Biochemist: The target is a bacterial plasmid stabilization system protein: MNVKKVLVLKEAAMDLEEGRLFYDRKEKGIGDYFFNCLISDLESIKLYAGVHSKRFGFYRILSKRFPFAIYYEIDKEIARVIAILDMRRDPAWIRGKLSVRKIT

The starting binder is an antibody Fv, with its heavy chain (HC) and light chain (LC) each numbered sequentially: VH: QVQLVQSGAEVKKPGASVKVSCKASGYGSTIPGLNWMRQAPGQGLEWMGWIFRFDGQQTYADKFQGRVTFTLDTSISTAYMELSRLRSDDTAVYYCARPSPGGGKRYGLKIWGQGTLVTVSS VL: DVVMTQSPLSLPVTLGQPASISCRSSQSPPSSNGIFYLHWYLQKPGQSPQLLIYEVSNRASGVPDRFSGSGSGTDFTLKISRVEAEDVGVYYCMQSEHNLDTFGQGTKLEIK

Co-folded model of the target and the binder:
Amino acid sequence: MNVKKVLVLKEAAMDLEEGRLFYDRKEKGIGDYFFNCLISDLESIKLYAGVHSKRFGFYRILSKRFPFAIYYEIDKEIARVIAILDMRRDPAWIRGKLSVRKIT
Amino acid sequence: QVQLVQSGAEVKKPGASVKVSCKASGYGSTIPGLNWMRQAPGQGLEWMGWIFRFDGQQTYADKFQGRVTFTLDTSISTAYMELSRLRSDDTAVYYCARPSPGGGKRYGLKIWGQGTLVTVSS
Amino acid sequence: DVVMTQSPLSLPVTLGQPASISCRSSQSPPSSNGIFYLHWYLQKPGQSPQLLIYEVSNRASGVPDRFSGSGSGTDFTLKISRVEAEDVGVYYCMQSEHNLDTFGQGTKLEIK
């Protein structure tokens, strides 16, 4: 499936900021590395949208460098990224986050 | 903690363009996304749109579509708002704002720039 | 597009008395669980706006507990239990659904 645009919703953009701050508190400079790696993972959706397995009703892509997952849905030719979450969190917590952000 | 400092006041003629800067400094100064608002003299706040760092993604309020452009220069932690084909009713204070880093709900705009007065007069 | 309508637009209050500001959305929330991302701001004279309440009812840090927010569906209310002189300014509600935000027209609170 070919998407023409990857749209990152505000909630997912803030997930990135939270992750950046989390890693920057561990070691100065790692937050920006995290952010740039996740940006690269987001860019890969343009090529591979629709081929990823689903979790909780959304496509899920695993970050190459960090224990984070990107959750997205496809509407027509747009991939909408709704969440970027730490995979080590409880699955029920992740499902709760995704259910609040679902667009109807 | 994070501070947003905007460029100084500007006076423009109708038909010109204006570019307002918003520089982030302090802890968490990398800008993942930034909102722009304006406020005409004696009037209410008006949301103009926001920009996210990924792929230059921009969302503009319909009223400004086609006349406004948001950009980011991440190397200097600075965002820009450019408004073209200025009219006298574009006279306003322009604000940048963002949510608090890592804090409460993300759509509450906790951190605001000081505002930039743009005056459009003949 | 969502239109946010505030009432009243001008609110003169006696110092120490309660105040109440209404905000109504033109549309129901689009999300499946009915959460409406509604925020309240105060703009004091000569200042940038400051966040008071986020997500209907949560006070931002540093905001006194005499401020409270409530509401559901399309109707939301900001209450001040006892107005103080420092509360003078213009109050705005704002909805923040998805990537589109909209402000109400503002309510000017003055001490009479």
């Amino acid at each position: 499936m070919n998407v023409k645009k990857v749209l990152v919703l505000k909630e997912a953009a803030m997930d990135l900021e939270e992750g950046r701050l989390f890693y920057d508190r561990k070691e100065k400079g790692i937050g920006d590395y995290f952010f740039n790696c996740l940006i690269s993972d987001l860019e890969s959706i343009k090529l591979y949208a629709g081929v990823h397995s689903k979790r909780f009703g959304f496509y899920r892509i695993l970050s190459k460098r960090f224990p984070f997952a990107i959750y997205y849905e496809i509407d027509k030719e747009i991939a909408r990224v709704i969440a970027i979450l730490d995979m080590r969190r409880d699955p029920a917590w992740i499902r709760g986050k995704l259910s609040v952000r679902k667009i109807t | 903690q994070v501070q947003l400092v905007q460029s100084g006041a500007e006076v423009k003629k109708p038909g010109a363009s204006v570019k307002v800067s918003c520089k982030a400094s302090g802890y968490g100064s990398t800008i993942p996304g930034l909102n722009w608002m304006r406020q005409a003299p004696g009037q209410g706040l008006e949301w103009m749109g926001w920009i996210f760092r990924f792929d230059g993604q921009q969302t503009y309020a319909d009223k400004f579509q086609g006349r406004v452009t948001f950009t980011l220069d991440t190397s200097i932690s600075t965002a820009y708002m450019e408004l073209s084909r200025l009219r006298s009713d574009d006279t306003a204070v322009y604000y940048c704002a963002r949510p608090s880093p890592g804090g409460g709900k993300r759509y509450g705009l906790k951190i605001w720039g000081q505002g930039t007065l743009v005056t459009v007069s003949s | 597009d969502v239109v946010m309508t505030q009432s009243p637009l001008s609110l003169p209050v006696t110092l120490g008395q309660p105040a109440s500001i209404s905000c109504r959305s033109s549309q129901s929330p689009p999300s499946s669980n009915g959460i409406f991302y509604l925020h309240w701001y105060l703009q004091k004279p000569g200042q940038s706006p400051q966040l008071l309440i986020y997500e209907v009812s949560n006070r931002a840090s540093g905001v006194p507990d005499r401020f409270s927010g409530s509401g559901s569906g399309t109707d939301f209310t900001l209450k001040i239990s006892r107005v103080e002189a420092e509360d003078v300014g213009v109050y705005y509600c704002m909805q923040s659904e998805h990537n589109l935000d909209t402000f109400g027209q503002g309510t000017k609170l003055e001490i009479k």

Where does it sit?

Structural biologist: Its HC CDR2 loop covers a hydrophobic patch formed by the target's Val6–Val8 strand and neighboring helices. HC CDR3 faces an acidic helical surface, and LC CDR3 reaches target Lys10. These structures and every effect on binding are computed estimates, plausible but unmeasured.

Biochemist: HC Phe52 rests against target Val8 and Ala13. Would HC Phe52→Tyr likely compromise the binder's hold?

Structural biologist: Yes, the predicted hold weakens, so the starting design stays. The variant has no reliable pose, but a hydroxyl may be unwelcome in this nonpolar patch.

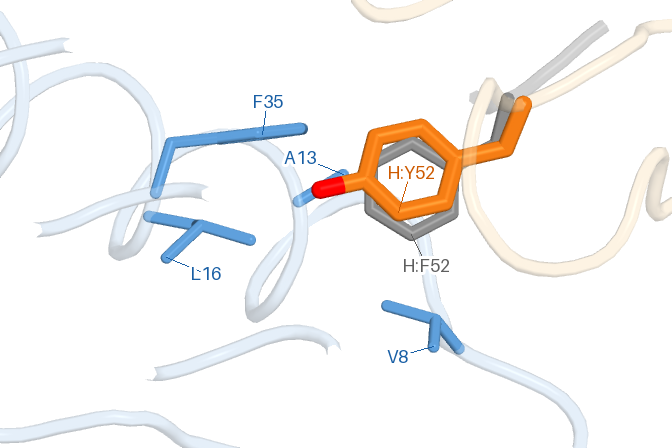
HC Phe52→Tyr, with the old side chain gray, the new one orange, and target Val8, Ala13, Leu16 and Phe35 blue. These views use one predicted model apiece and draw its polar contacts as dashes; the text goes by what most predictions agree on, which may be fewer bonds.

Biochemist: LC Asp101 forms a salt bridge with target Lys10. Does LC Asp101→Ser, together with HC Phe52→Arg at that same patch, make a stronger binder?

Structural biologist: No, it is predicted to be far weaker, and its placement is uncertain. Burying a charge and removing a salt bridge could each hurt, but this variant cannot separate them.

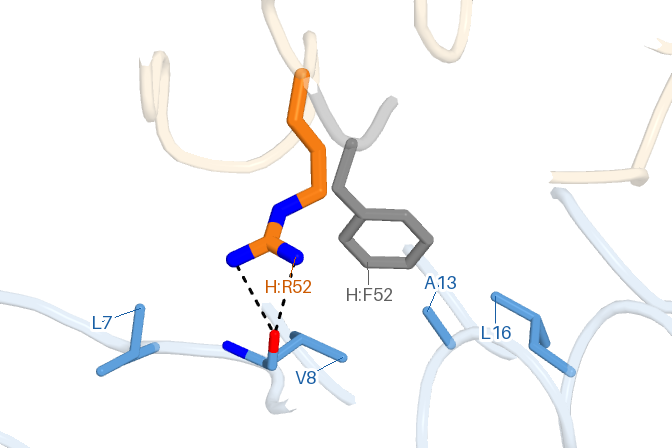
HC Phe52→Arg beside target Leu7, Val8, Ala13 and Leu16.

Biochemist: HC Pro32, in CDR1, touches target Phe35. True or false: HC Pro32→Leu would cost some binding.

Structural biologist: False; it gains predicted binding and becomes the best design so far. Leucine keeps target Phe35 and adds Glu17 and Arg20, although HC Arg53 loses its hydrogen bond to target Asn36. The longer side chain probably fills space along the carbon stems of those charged residues.

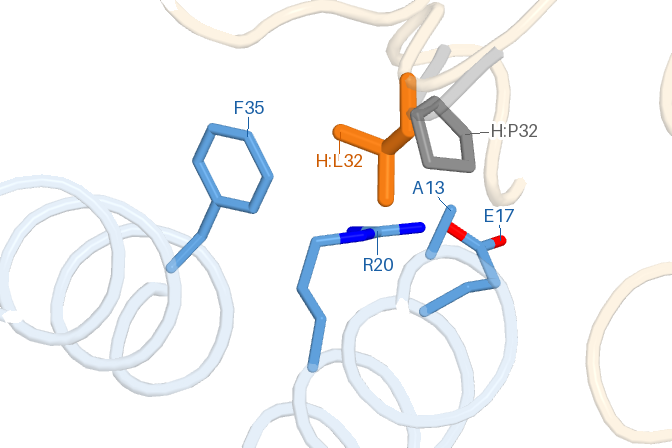
HC Pro32→Leu among target Ala13, Glu17, Arg20 and Phe35.

Biochemist: In CDR3, HC Arg98 pairs with target Glu17, while HC Leu109 makes no consistent target contact. Is the variant with HC Arg98→Lys and HC Leu109→Phe worse at binding?

Structural biologist: No, it's predicted to be better, and both edits carry forward. Lysine keeps the salt bridge, phenylalanine finds no lasting target partner, and LC Asn99 loses contact with target Leu9. These contacts don't explain the gain, and neither edit can take sole credit.

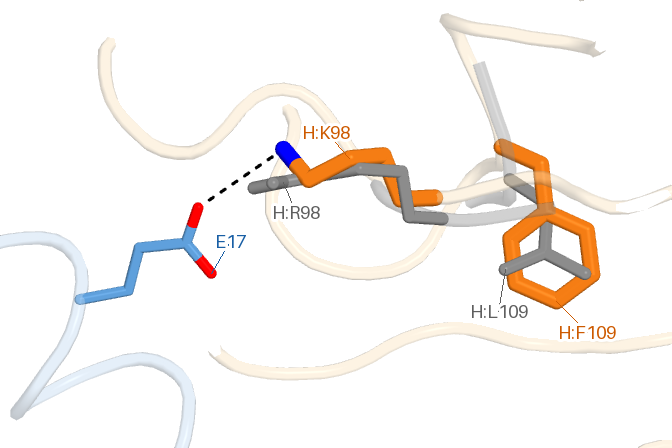
HC Arg98→Lys and HC Leu109→Phe, shown with target Glu17.

Biochemist: Does LC Asp101→Asn, at the salt bridge to target Lys10, leave affinity intact?

Structural biologist: No, predicted affinity drops sharply, and no dependable pose emerges. Asparagine is about the size of aspartate but neutral, which suggests that the charge matters.

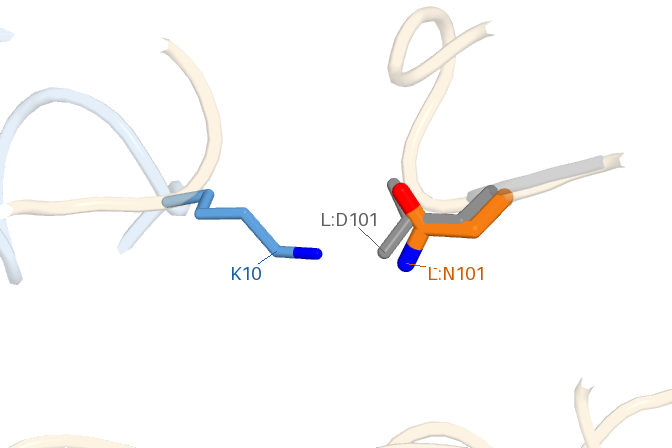
LC Asp101→Asn near target Lys10, with the variant laid onto the earlier design's pose.

Biochemist: Would HC Phe52→Met, replacing the ring against target Val8 and Ala13, likely loosen the hold?

Structural biologist: Yes, a looser hold is expected. Methionine keeps only target Ala13, while HC Leu32 loses target Arg20 and HC Trp50 loses target Ala13. A flexible chain probably fills the patch and supports its neighbors less well than a flat ring.

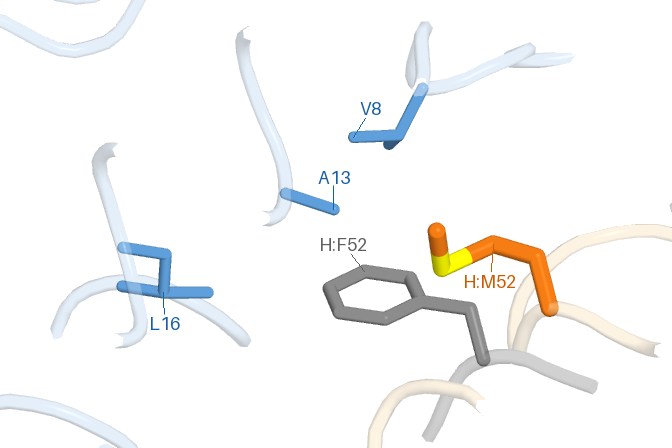
HC Phe52→Met beside target Val8, Ala13 and Leu16.

Biochemist: HC Arg106, in CDR3, forms salt bridges with target Asp15 and Glu18, touches Met14 and hydrogen-bonds to the Glu11 backbone, but lies near the target's positive Arg101. Is the HC Arg106→Asp variant a stronger binder?

Structural biologist: No, it is computed to be about equivalent, so arginine stays. Aspartate makes no persistent contact, but LC His98 picks up target Glu11 and Arg101. Those gains and relief from repulsion may offset the lost bridges.

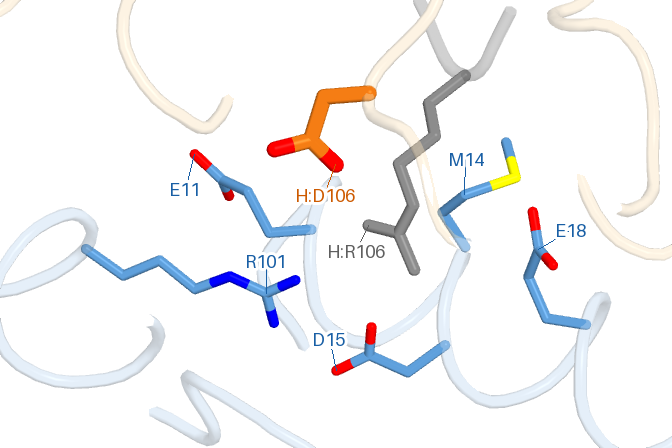
HC Arg106→Asp with target Glu11, Met14, Asp15, Glu18 and Arg101.

Biochemist: HC Thr30, in CDR1, grazes target Arg20 and Asp32. HC Gln57, in CDR2, lies along target Leu7 and Val8, hydrogen-bonding to the latter's backbone. True or false: HC Thr30→Asp with HC Gln57→Leu would cost binding.

Structural biologist: True, the predicted loss is large, and the pose is unresolved. Leucine's side chain cannot make that hydrogen bond, though the added aspartate may also contribute.

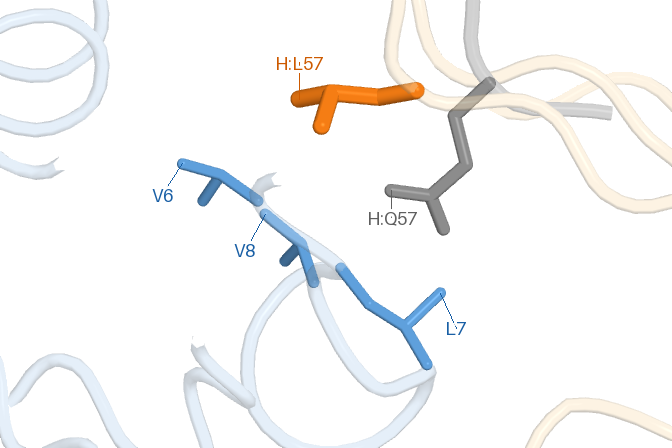
HC Gln57→Leu beside target Val6, Leu7 and Val8.

Biochemist: Is HC Gln57→Ile alone, at that same strand contact, worse at binding than the best design so far?

Structural biologist: Yes, far worse in the prediction, again without a trustworthy pose. The strand's backbone probably needs a polar partner, which neither isoleucine nor leucine supplies.

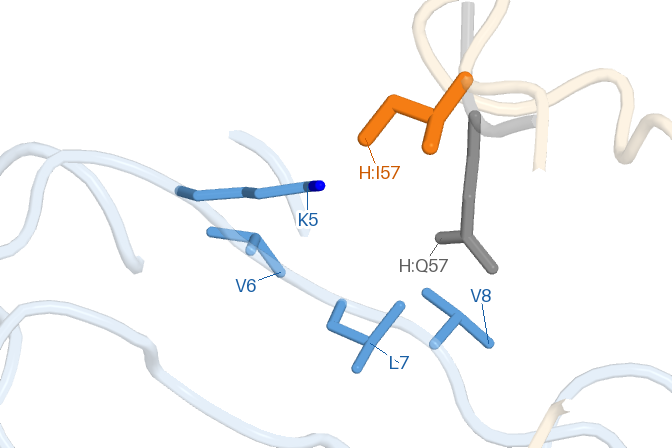
HC Gln57→Ile beside target Lys5, Val6, Leu7 and Val8.

Biochemist: HC Arg53, in CDR2, leans on target Phe35. Does HC Arg53→Trp leave affinity intact?

Structural biologist: No, modelled affinity falls steeply, and the binder cannot be placed with confidence. A rigid double ring may not fit where arginine can bend.

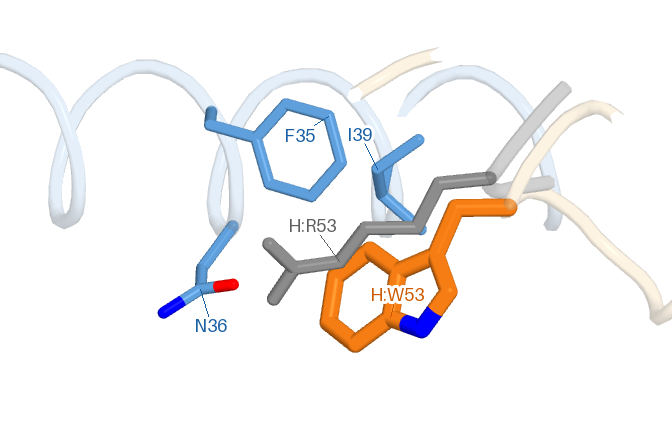
HC Arg53→Trp near target Phe35, Asn36 and Ile39.

Biochemist: LC His98, in CDR3, has no stable target contact in the best design so far. Would LC His98→Lys likely compromise the hold?

Structural biologist: Yes, the hold is predicted to weaken. Yet lysine reaches target Ile103, and LC Asn99 regains target Leu9, so the contacts don't account for it. A full positive charge near target Arg101 is one possible cost.

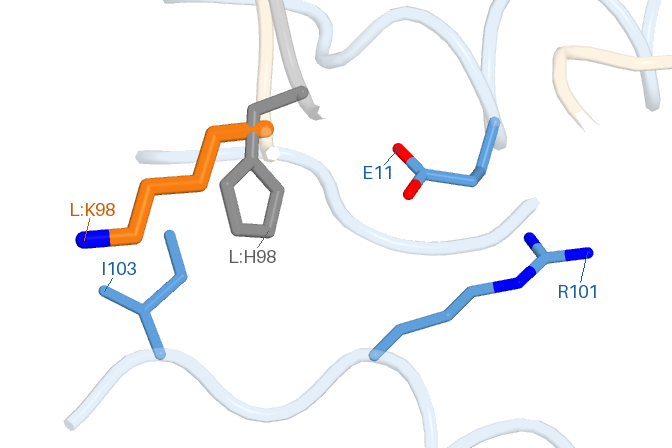
LC His98→Lys with target Glu11, Arg101 and Ile103.

Biochemist: HC Trp50, in CDR2, presses against target Lys10 and Ala13. Is the HC Trp50→Ile variant a stronger binder?

Structural biologist: No, it is expected to be much weaker, and no convincing pose appears. Isoleucine is probably too small to replace the broad ring alongside the target's lysine.

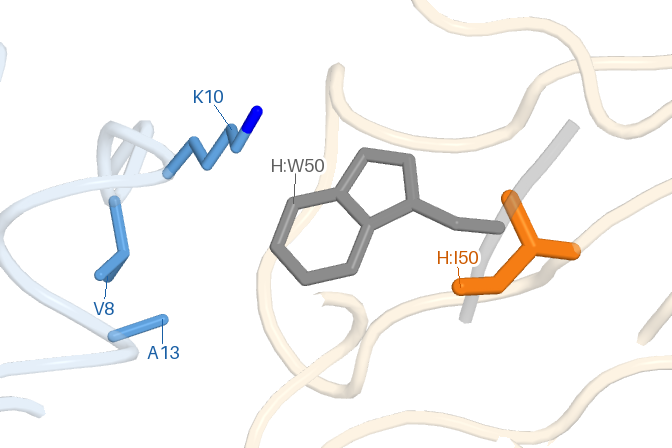
HC Trp50→Ile beside target Val8, Lys10 and Ala13.

Biochemist: HC Pro101, in CDR3, contacts target Glu17 and Glu18. True or false: HC Pro101→Leu would cost some binding.

Structural biologist: False; predicted binding is about the same, and proline stays. Leucine touches target Met14, Glu17 and Leu21, and LC His98 gains a hydrogen bond to target Glu11. Losing proline's rigidity may cancel any benefit from those contacts.

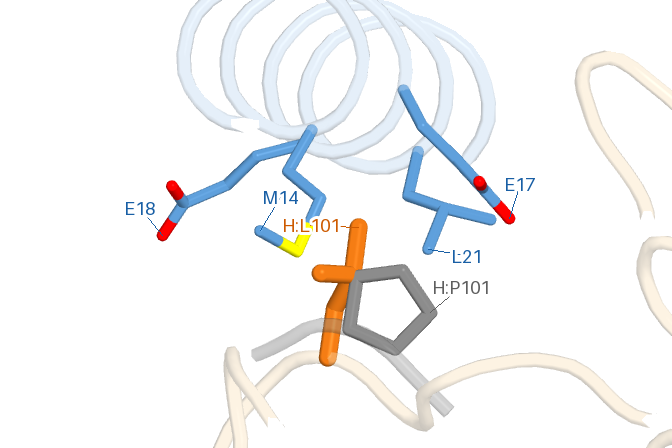
HC Pro101→Leu among target Met14, Glu17, Glu18 and Leu21.

Biochemist: HC Gly28, in CDR1, only brushes target Arg20. Is the HC Gly28→Asn variant worse at binding?

Structural biologist: No, it's predicted to be better and becomes the best design so far. Asparagine settles against target Leu21, probably extending the interface where glycine has no side chain to offer.

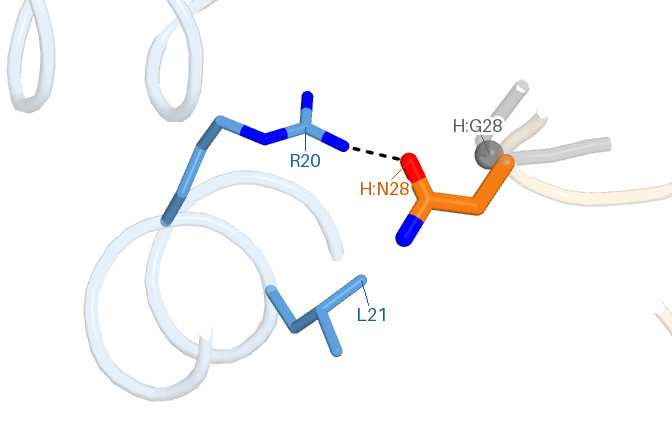
HC Gly28→Asn beside target Arg20 and Leu21.

Biochemist: Does LC Asp101→Tyr, putting an aromatic ring in place of the acidic partner of target Lys10, leave affinity intact?

Structural biologist: No, computed affinity drops greatly. Tyrosine makes no sustained target contact, HC Asn28 and HC Pro101 lose target Leu21, and HC Thr30 loses target Arg20. As with serine and asparagine, the charge is gone, and these wider losses suggest the salt bridge helps seat the whole binder.

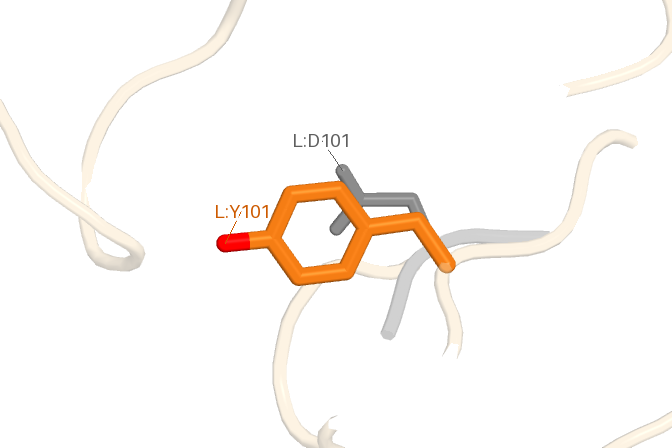
LC Asp101→Tyr, with the old binder laid onto the new pose and no target residue close enough to draw.

Biochemist: Would HC Arg53→Phe, at the contact with target Phe35, likely compromise the hold?

Structural biologist: Yes, severely, according to the prediction. Phenylalanine still touches target Phe35, and HC Gln57 gains a hydrogen bond to the target's Val6 backbone, so the contacts leave the loss unexplained. Since tryptophan also fares badly, arginine's charge or flexibility may matter.

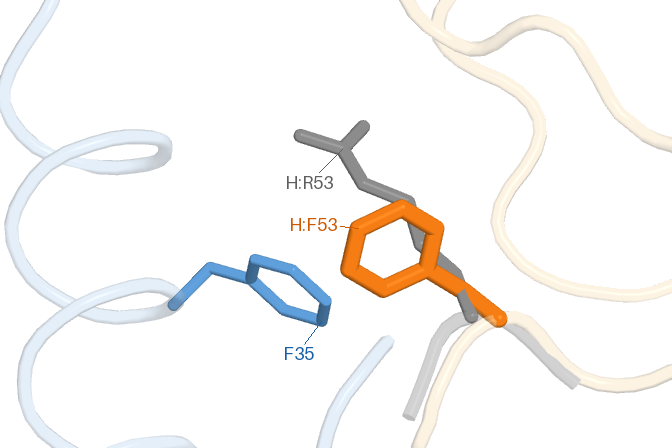
HC Arg53→Phe beside target Phe35.

Biochemist: Which design comes out best overall?

Structural biologist: The one carrying HC Gly28→Asn, HC Pro32→Leu, HC Arg98→Lys and HC Leu109→Phe, predicted to bind far better than the start through a confidently modelled interface: VH: QVQLVQSGAEVKKPGASVKVSCKASGYNSTILGLNWMRQAPGQGLEWMGWIFRFDGQQTYADKFQGRVTFTLDTSISTAYMELSRLRSDDTAVYYCAKPSPGGGKRYGFKIWGQGTLVTVSS VL: DVVMTQSPLSLPVTLGQPASISCRSSQSPPSSNGIFYLHWYLQKPGQSPQLLIYEVSNRASGVPDRFSGSGSGTDFTLKISRVEAEDVGVYYCMQSEHNLDTFGQGTKLEIK

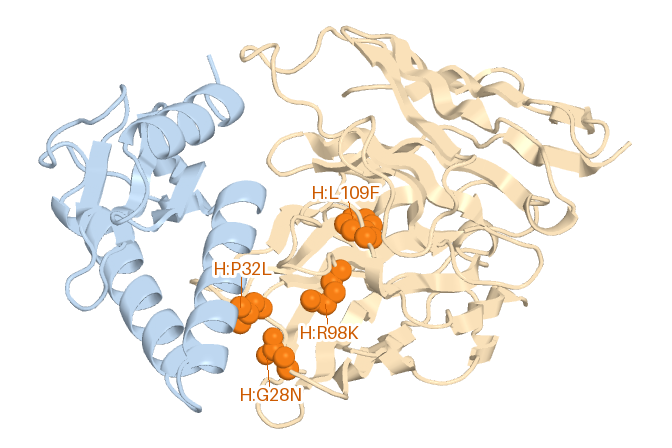
The final complex, with the target pale blue, the binder pale orange and the side chains that differ from the start as orange spheres.

Biochemist: What does this target want from a binder?

Structural biologist: The predictions favor a negative charge at LC 101 for target Lys10, with the broad ring of HC Trp50 alongside. They favor a plain aromatic ring at HC 52 over target Val8 and Ala13, and a polar HC Gln57 for the strand's backbone. HC Phe54 covers more of the hydrophobic patch and HC Asp55 pairs with target Lys46, though no variant tests either.

Along the helices, predicted binding benefits from leucine at HC 32 and asparagine at HC 28, which reach target Arg20 and Leu21 respectively. HC Lys98, facing target Glu17, and HC Phe109 are supported only as a pair. HC 101 and HC 106 each tolerate the one replacement tried.

The predictions argue against neutralizing LC Asp101, shrinking HC Trp50, putting a polar or flexible side chain at HC 52, a branched hydrophobic one at HC 57 or an aromatic one at HC 53, and placing lysine at LC 98.